Student: Which surface of 2-C-methyl-D-erythritol 4-phosphate cytidylyltransferase, from an unclassified Paraburkholderia, does this nanobody cover?

Target: MTRRLFALIPCAGTGSRSGSALPKQYRTLAGRALLHYTLAAFDALSEFAQTLVVISPDDPHFDARRFSGLRFAVSRCGGASRQASVLTGLMQLVEFGATDADWVLVHDAAR

Starting binder: DVQLQASGGGSVQAGGSLRLSCVASQNIFDNGITGWYRQVPGSQRERVALISEGNSNYAGSVEGRFTISRDNAKNSIYLQMNNLKPEDSAVYYCRARSSSTYWGQGTQVTVSS

Folding the sequences together gives this model.
């Protein structure tokens, strides 16, 4: 009944490693980064104990000031694939108190 | 190699306050998940407070009483502990995780009733 919810947002996709195009999660819609809307959705839900954004270790675009006031943590543990980033992110949620009894919702940053 | 030096522990009466400090030999607190864990003899280390580039995360037992902070210019993290209780007595360890995991040596906190 009191099972906790955690959100995991993998953001270490192919575009975040390149010096070329801005990754889609950082592109703007109505003056906000797309990632902002995803974070705001989880922040509005008190049932979530922790939201974790996983970015690549060298992501040059992430700026926490764009998301101030929202509840989330950031880990630079992203891998070469979405699956690698999800796996690593799940392991790090254990440090925020997640157990085998809890639920993790994996949600893309720009959907 | 990175060394973490924890300090600020001591003995206080219940209801008192302490401020822990952890100084790193290099700039490692900027963009990782770092923070404080504690351990009583015979138990595993448990999370107390974590800080990242986002916001801070606290164990339920300390939320509202403890505040983690970071000063990247001083390569330091801090734990302000208010309204201390006897169950807060433990060795407190700072931890930094980047490509590797680093632990401080610990600092003892003892809260008497």
């Amino acid at each position: 009944m009191t099972r906790r919810l955690f959100a995991l947002i993998p953001c270490a996709g192919t575009g975040s490693r390149s010096g070329s195009a801005l990754p889609k999660q950082y592109r703007t819609l109505a003056g906000r980064a797309l990632l902002h809307y995803t974070l705001a959705a989880f922040d509005a839900l008190s049932e979530f104990a922790q939201t974790l954004v996983v970015i690549s270790p060298d992501d040059p675009h992430f700026d926490a000031r764009r998301f101030s006031g929202l509840r989330f943590a950031v880990s630079r543990c992203g891998g070469a694939s979405r699956q690698a980033s999800v796996l690593t992110g799940l392991m790090q949620l254990v440090e925020f108190g997640a157990t085998d009894a809890d639920w993790v919702l994996v949600h893309d940053a720009a959907r | 190699d990175v060394q973490l030096q924890a300090s600020g522990g001591g003995s206080v009466q219940a209801g008192g306050s302490l401020r822990l400090s952890c100084v790193a030999s290099q700039n490692i607190f900027d963009n990782g998940i770092t923070g404080w864990y504690r351990q009583v003899p015979g138990s595993q280390r448990e999370r107390v407070a974590l800080i990242s580039e986002g916001n801070s995360n606290y164990a339920g037992s300390v939320e509202g009483r403890f505040t983690i902070s970071r000063d990247n210019a001083k390569n330091s993290i801090y734990l302000q502990m208010n309204n201390l209780k006897p169950e807060d007595s433990a060795v407190y360890y700072c931890r930094a995780r980047s490509s590797s995991t680093y632990w401080g040596q610990g600092t003892q906190v003892t809260v008497s009733s």

Tutor: It covers the target's Phe72 to Arg76 strand, neighbouring Gln50, and a helix bearing Glu95 and Phe96. All structures and binding effects here are computed, not measured. Numbering is sequential along each chain.

Student: Is the Ile33Thr, Arg95Val variant worth pursuing for binding?

Tutor: No, predicted binding is far worse. Binder Ile33 originally rests against target Ser75 and Phe96, while Arg95 in CDR3 forms a salt bridge with target Glu95. The variant cannot be placed reliably; either loss could matter.

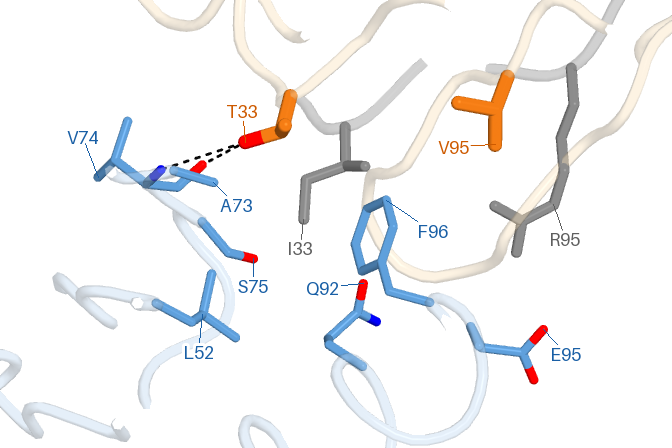
Ile33Thr and Arg95Val near target Glu95 and Phe96, with old side chains gray, new ones orange and target residues blue. The close-ups each come from a single predicted structure, whose polar contacts are dashed; the text goes by what most predictions agree on, which may be fewer bonds.

Student: Does Ser52Met with Glu53Val weaken binding, as my colleague thinks?

Tutor: No, predicted binding is comparable. These CDR2 positions trade a hydrogen bond to target Val74 and a salt bridge to Arg76 for packing around Phe72, Ala73 and Phe96 in a shifted pose, perhaps an even exchange. The starting design remains the template, our running best.

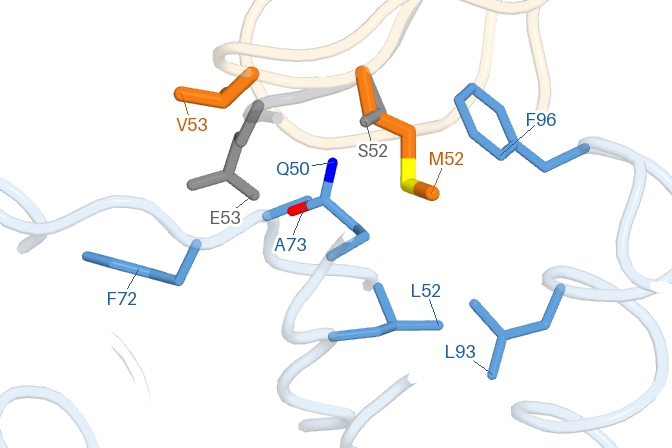
Ser52Met and Glu53Val near target Phe72 and Phe96, with the old binder overlaid on the new pose.

Student: Hypothetically, would Ser52Val with Asn55Phe leave this nanobody a weaker binder or a stronger one?

Tutor: Far weaker, by prediction, with no dependable pose. Both original residues hydrogen-bond to the target strand's backbone, which hydrophobic side chains cannot do.

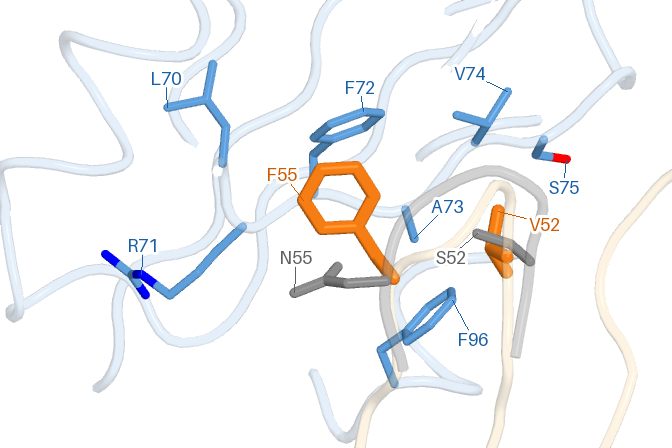
Ser52Val and Asn55Phe, overlaid on the template pose near target Phe72 and Val74.

Student: Can I order Glu53Trp with Asn55Ile without losing binding?

Tutor: No, binding is expected to drop. The placement is uncertain, but removing polar partners for target Arg76 and the Phe72 backbone may be responsible.

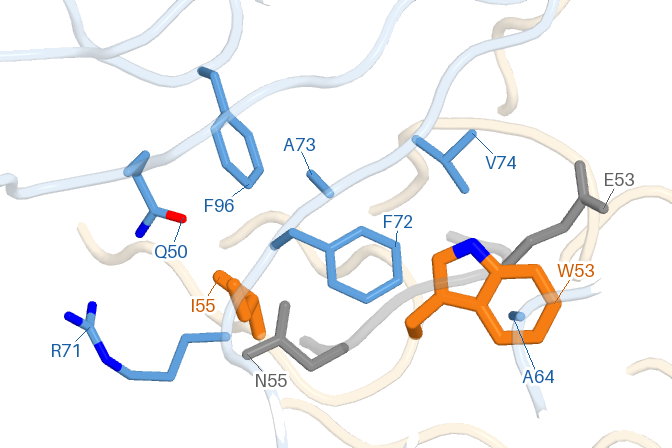
Glu53Trp and Asn55Ile near target Arg71, Phe72 and Val74.

Student: Is Asn31Trp with Asn55Leu worth pursuing?

Tutor: No, predicted binding is worse. Asn31 in CDR1 originally touches target Arg76, and binder Asn55 again loses its amide. Without a trustworthy pose, the cause stays open.

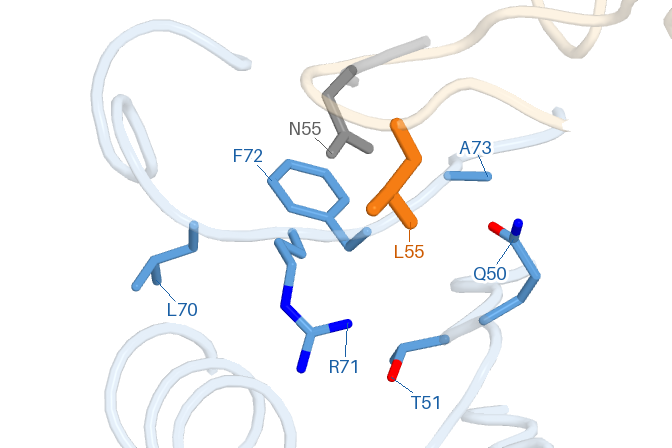
Asn55Leu near target Gln50, Arg71 and Phe72.

Student: My colleague expects Ser52Tyr with Asn55Asp to bind more poorly. Do you?

Tutor: Yes, the prediction agrees, and gives no clear pose. Tyrosine might crowd target Ala73, while aspartate loses a hydrogen-bond donor beside target Phe72.

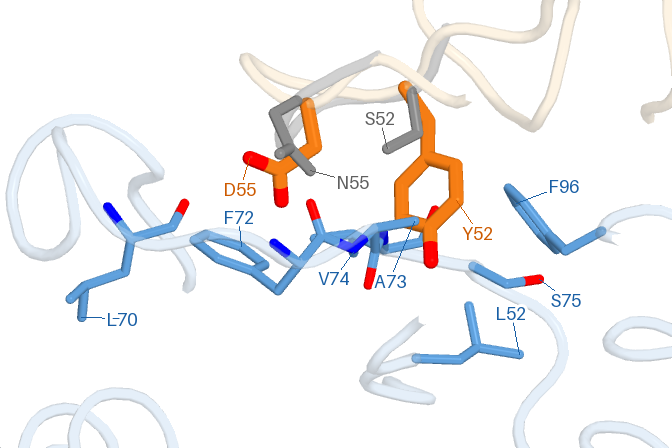
Ser52Tyr and Asn55Asp, overlaid on the template pose near target Phe72 and Ala73.

Student: Would Asn31Gln with Ser52Tyr help or hurt?

Tutor: It hurts predicted binding greatly, leaving the pose unresolved. Tyrosine again replaces a small residue bonded to target Val74, though lengthening the side chain beside target Arg76 may contribute.

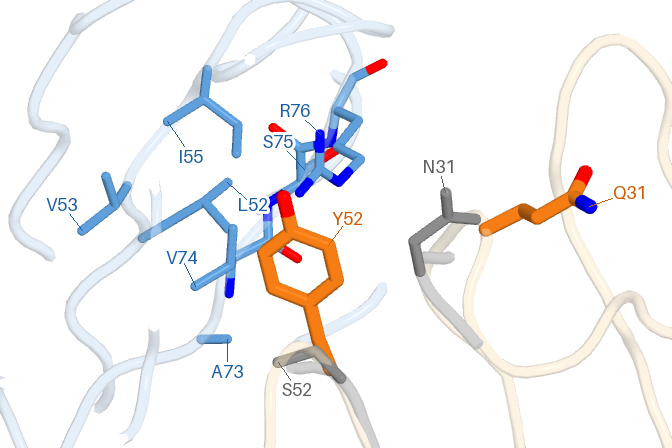
Asn31Gln and Ser52Tyr, overlaid on the template pose near target Val74 and Arg76.

Student: Can I safely order Asn31Asp with Glu53Gln?

Tutor: Yes, binding is predicted to improve. The pose shifts: binder Asp31 takes over the salt bridge to target Arg76, while binder Gln53 and Gly32 pair backbone to backbone with target Phe72 and Val74. Relocating the negative charge may let the loops follow the strand better. This variant becomes the template.

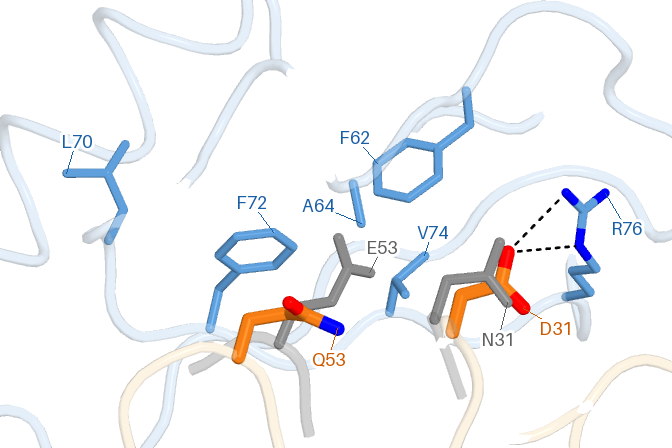
Asn31Asp and Glu53Gln near target Phe72 and Arg76, with the old binder overlaid on the new pose.

Student: Is Gly32Met with Gln53Tyr worth pursuing?

Tutor: No, modelled binding is worse. Tyrosine reaches target Ala64 and Ser68, but methionine only grazes Val74. Both positions lose their backbone pairing, which probably outweighs the added packing.

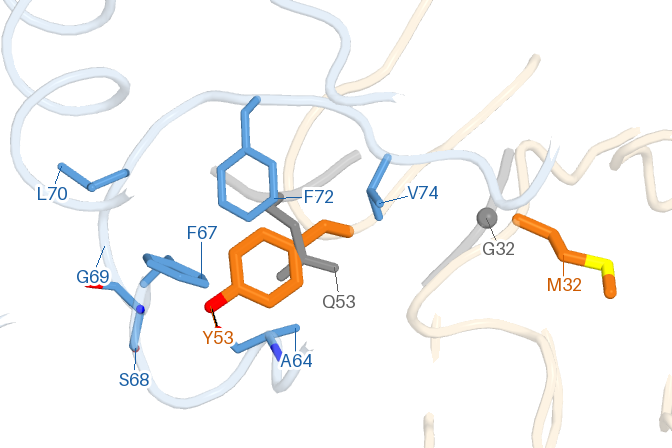
Gly32Met and Gln53Tyr near target Ala64, Phe72 and Val74.

Student: Is my colleague right that Ser52Ile with Arg95Thr weakens binding?

Tutor: Yes, severely, in the prediction. No reliable pose emerges, and the side chains that bond to target Gln50 and Glu95 are both gone.

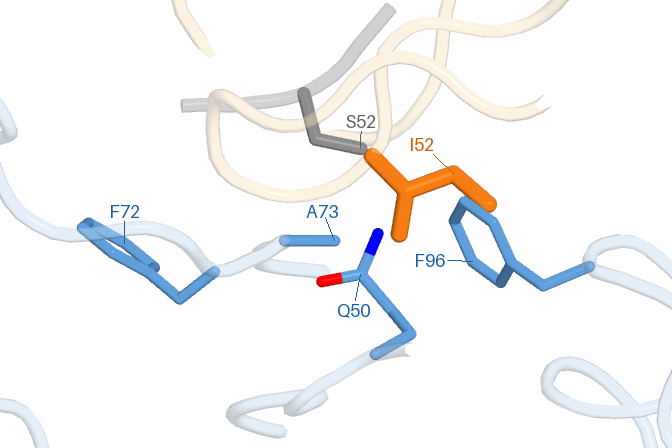
Ser52Ile, overlaid on the template pose near target Gln50 and Ala73.

Student: Would Asp31Tyr with Ser56Thr be better or worse?

Tutor: Neither, by prediction, so the template stays. Tyrosine gives up target Arg76 but lies against Ala64 and Phe72 and pairs with Val74's backbone, perhaps compensating. Threonine merely brushes target Phe96.

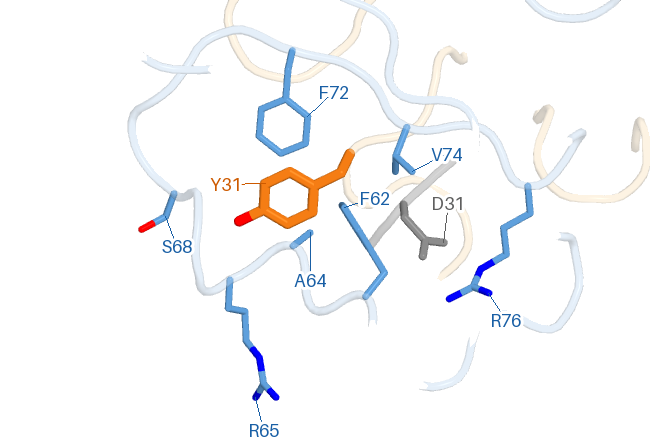
Asp31Tyr near target Ala64, Phe72 and Arg76.

Student: Can I order Gly54Asn without worrying?

Tutor: No, predicted binding drops. Where glycine hardly meets the target, asparagine fits against its Gly69 to Arg71 loop and bonds to Leu70's backbone. However, binder Ile33 and Leu50 lose contacts with target Gln92 and Glu95, possibly costing more.

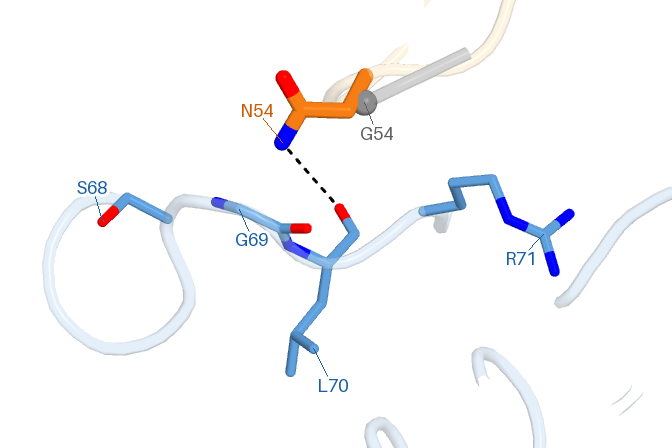
Gly54Asn near target Gly69, Leu70 and Arg71.

Student: Is Gln53Asn with Asn55Arg worth pursuing?

Tutor: No, predicted binding is far worse. Binder Asn53 keeps the pairing with target Phe72, but binder Arg55 puts positive charge beside target Arg71, suggesting repulsion. Hydrogen bonds to target Gln50 and Val74 also disappear.

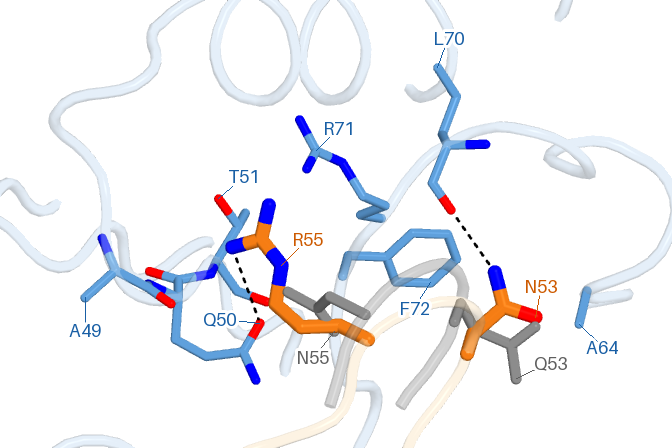
Gln53Asn and Asn55Arg near target Gln50, Arg71 and Phe72.

Student: My colleague thinks Arg97Asp binds more poorly than the template. Is that true?

Tutor: No, it is predicted to bind more strongly, and becomes the template. The contacts hardly explain why: the arginine touches target Gln92 and forms a salt bridge with Glu95, whereas aspartate only skims Gln92. Binder Ile33 gains contact with target Glu95, but binder Gly32 loses its backbone pairing.

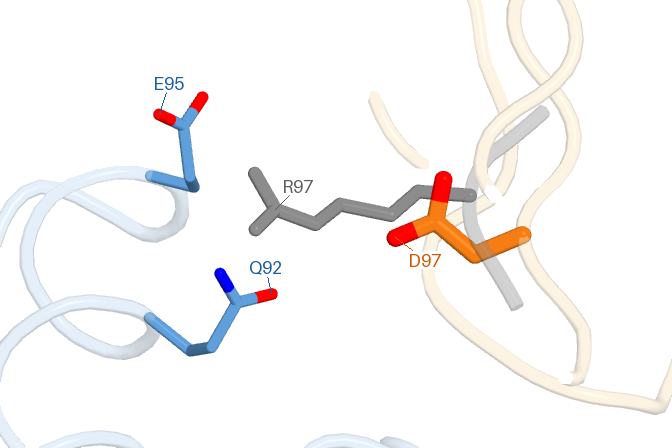
Arg97Asp near target Gln92 and Glu95.

Student: Hypothetically, would Arg95Gln loosen or tighten the nanobody's hold on the target?

Tutor: It loosens it greatly, in the prediction, with no settled pose. This replacement isolates binder Arg95. Glutamine is polar but neutral, so the salt bridge to target Glu95 appears crucial.

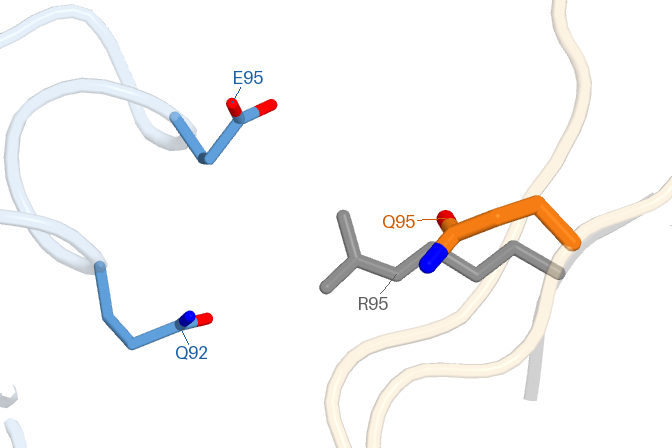
Arg95Gln near target Gln92 and Glu95.

Student: Can I order Arg95Gln with Ser99Phe and keep binding?

Tutor: No, a large drop is expected, and the pose is unreliable. Enlarging binder Ser99, which touches target Pro57, does not appear to make up for the missing arginine.

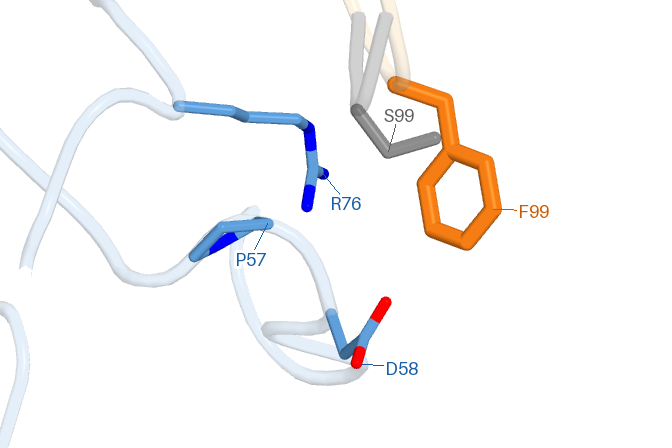
Ser99Phe, overlaid on the template pose near target Pro57.

Student: Is Asp31Glu with Gly54Asn worth pursuing?

Tutor: Yes, predicted binding improves, making this the template. Glutamate keeps the bridge to target Arg76 and touches Val74, asparagine bonds to target Leu70, and binder Gly32 regains its pairing. Gly54Asn alone hurts on an earlier template, so glutamate's longer reach, or the presence of binder Asp97, may accommodate it.

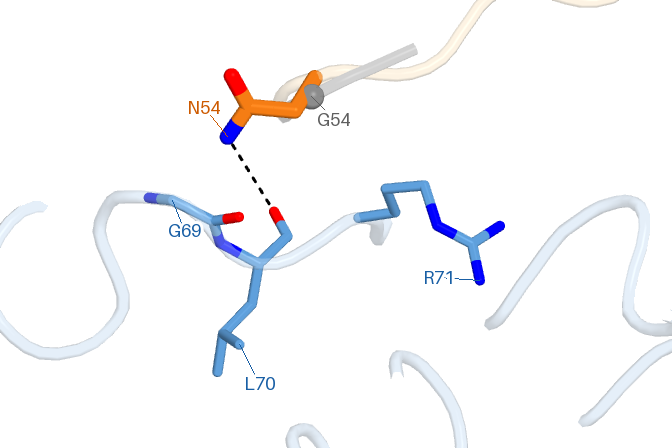
Gly54Asn beside target Gly69, Leu70 and Arg71.

Student: On this template, does Gln53Asn with Asn55Arg weaken binding, as my colleague suspects?

Tutor: Yes, predicted binding falls. Arginine now also reaches target Phe72, Ala73 and Phe96, but remains near positive Arg71. Binder positions 32 and 53 lose their backbone pairing, which may add to the cost.

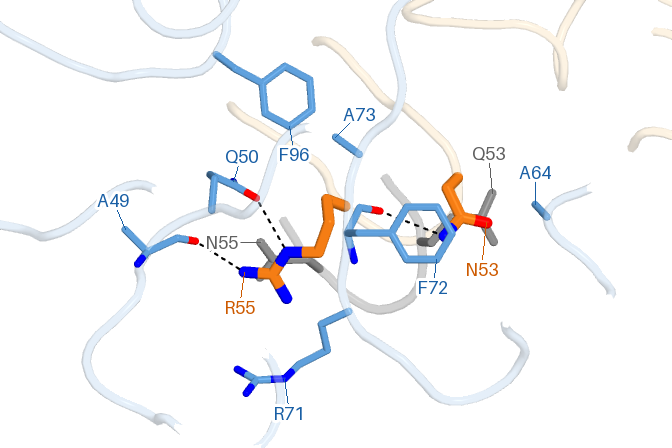
Gln53Asn and Asn55Arg near target Arg71, Phe72 and Phe96.

Student: Would Gln53Ala with Arg95Thr be better or worse?

Tutor: Far worse, by prediction, with no credible placement. Losing the bridge to target Glu95 is the likelier cause, though alanine also offers target Phe72 less surface.

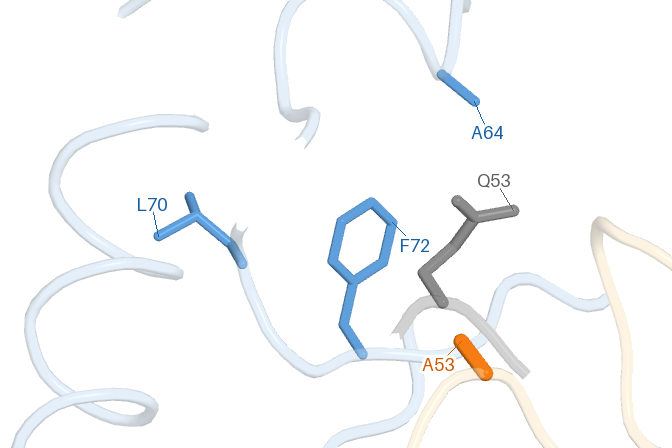
Gln53Ala near target Ala64, Leu70 and Phe72.

Student: Which design comes out best overall?

Tutor: The one carrying Asn31Glu, Glu53Gln, Gly54Asn and Arg97Asp. Its interface is confidently modelled, and its predicted binding is far better than the starting design's.

Final binder: DVQLQASGGGSVQAGGSLRLSCVASQNIFDEGITGWYRQVPGSQRERVALISQNNSNYAGSVEGRFTISRDNAKNSIYLQMNNLKPEDSAVYYCRADSSSTYWGQGTQVTVSS

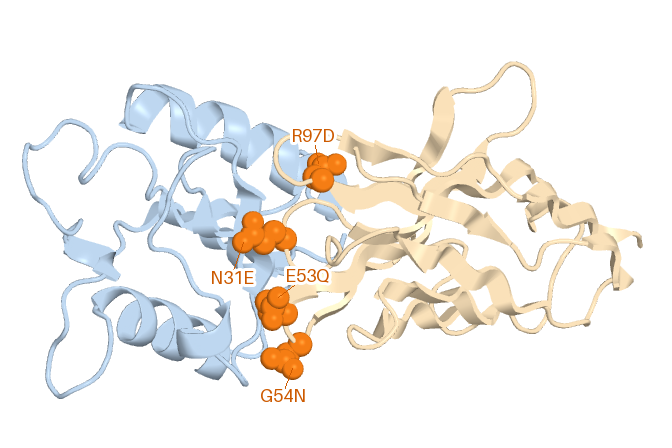
The final complex, with the target pale blue, the binder pale orange and side chains differing from the start as orange spheres.

Student: What does this target want from a binder?

Tutor: At the helix, the predictions favor binder Arg95 opposite target Glu95; every variant lacking it fares far worse. Binder Tyr37 and Arg47 add hydrogen bonds there, and hydrophobic Ile33 and Leu50 cover target Phe96, though none is varied alone. At binder position 97, aspartate beats arginine.

Along the strand, they favor an acidic binder residue 31 facing target Arg76, with binder Gly32 and Gln53 pairing with the target backbone. Small, polar Ser52 and Asn55 of the binder bond to target Gln50, while binder Asn54 seems to depend on context. They argue against hydrophobic or charged replacements at binder position 55, and mostly against bulk at 52, although that evidence comes from paired replacements. Extra packing that sacrifices hydrogen bonds to the strand brings no predicted gain.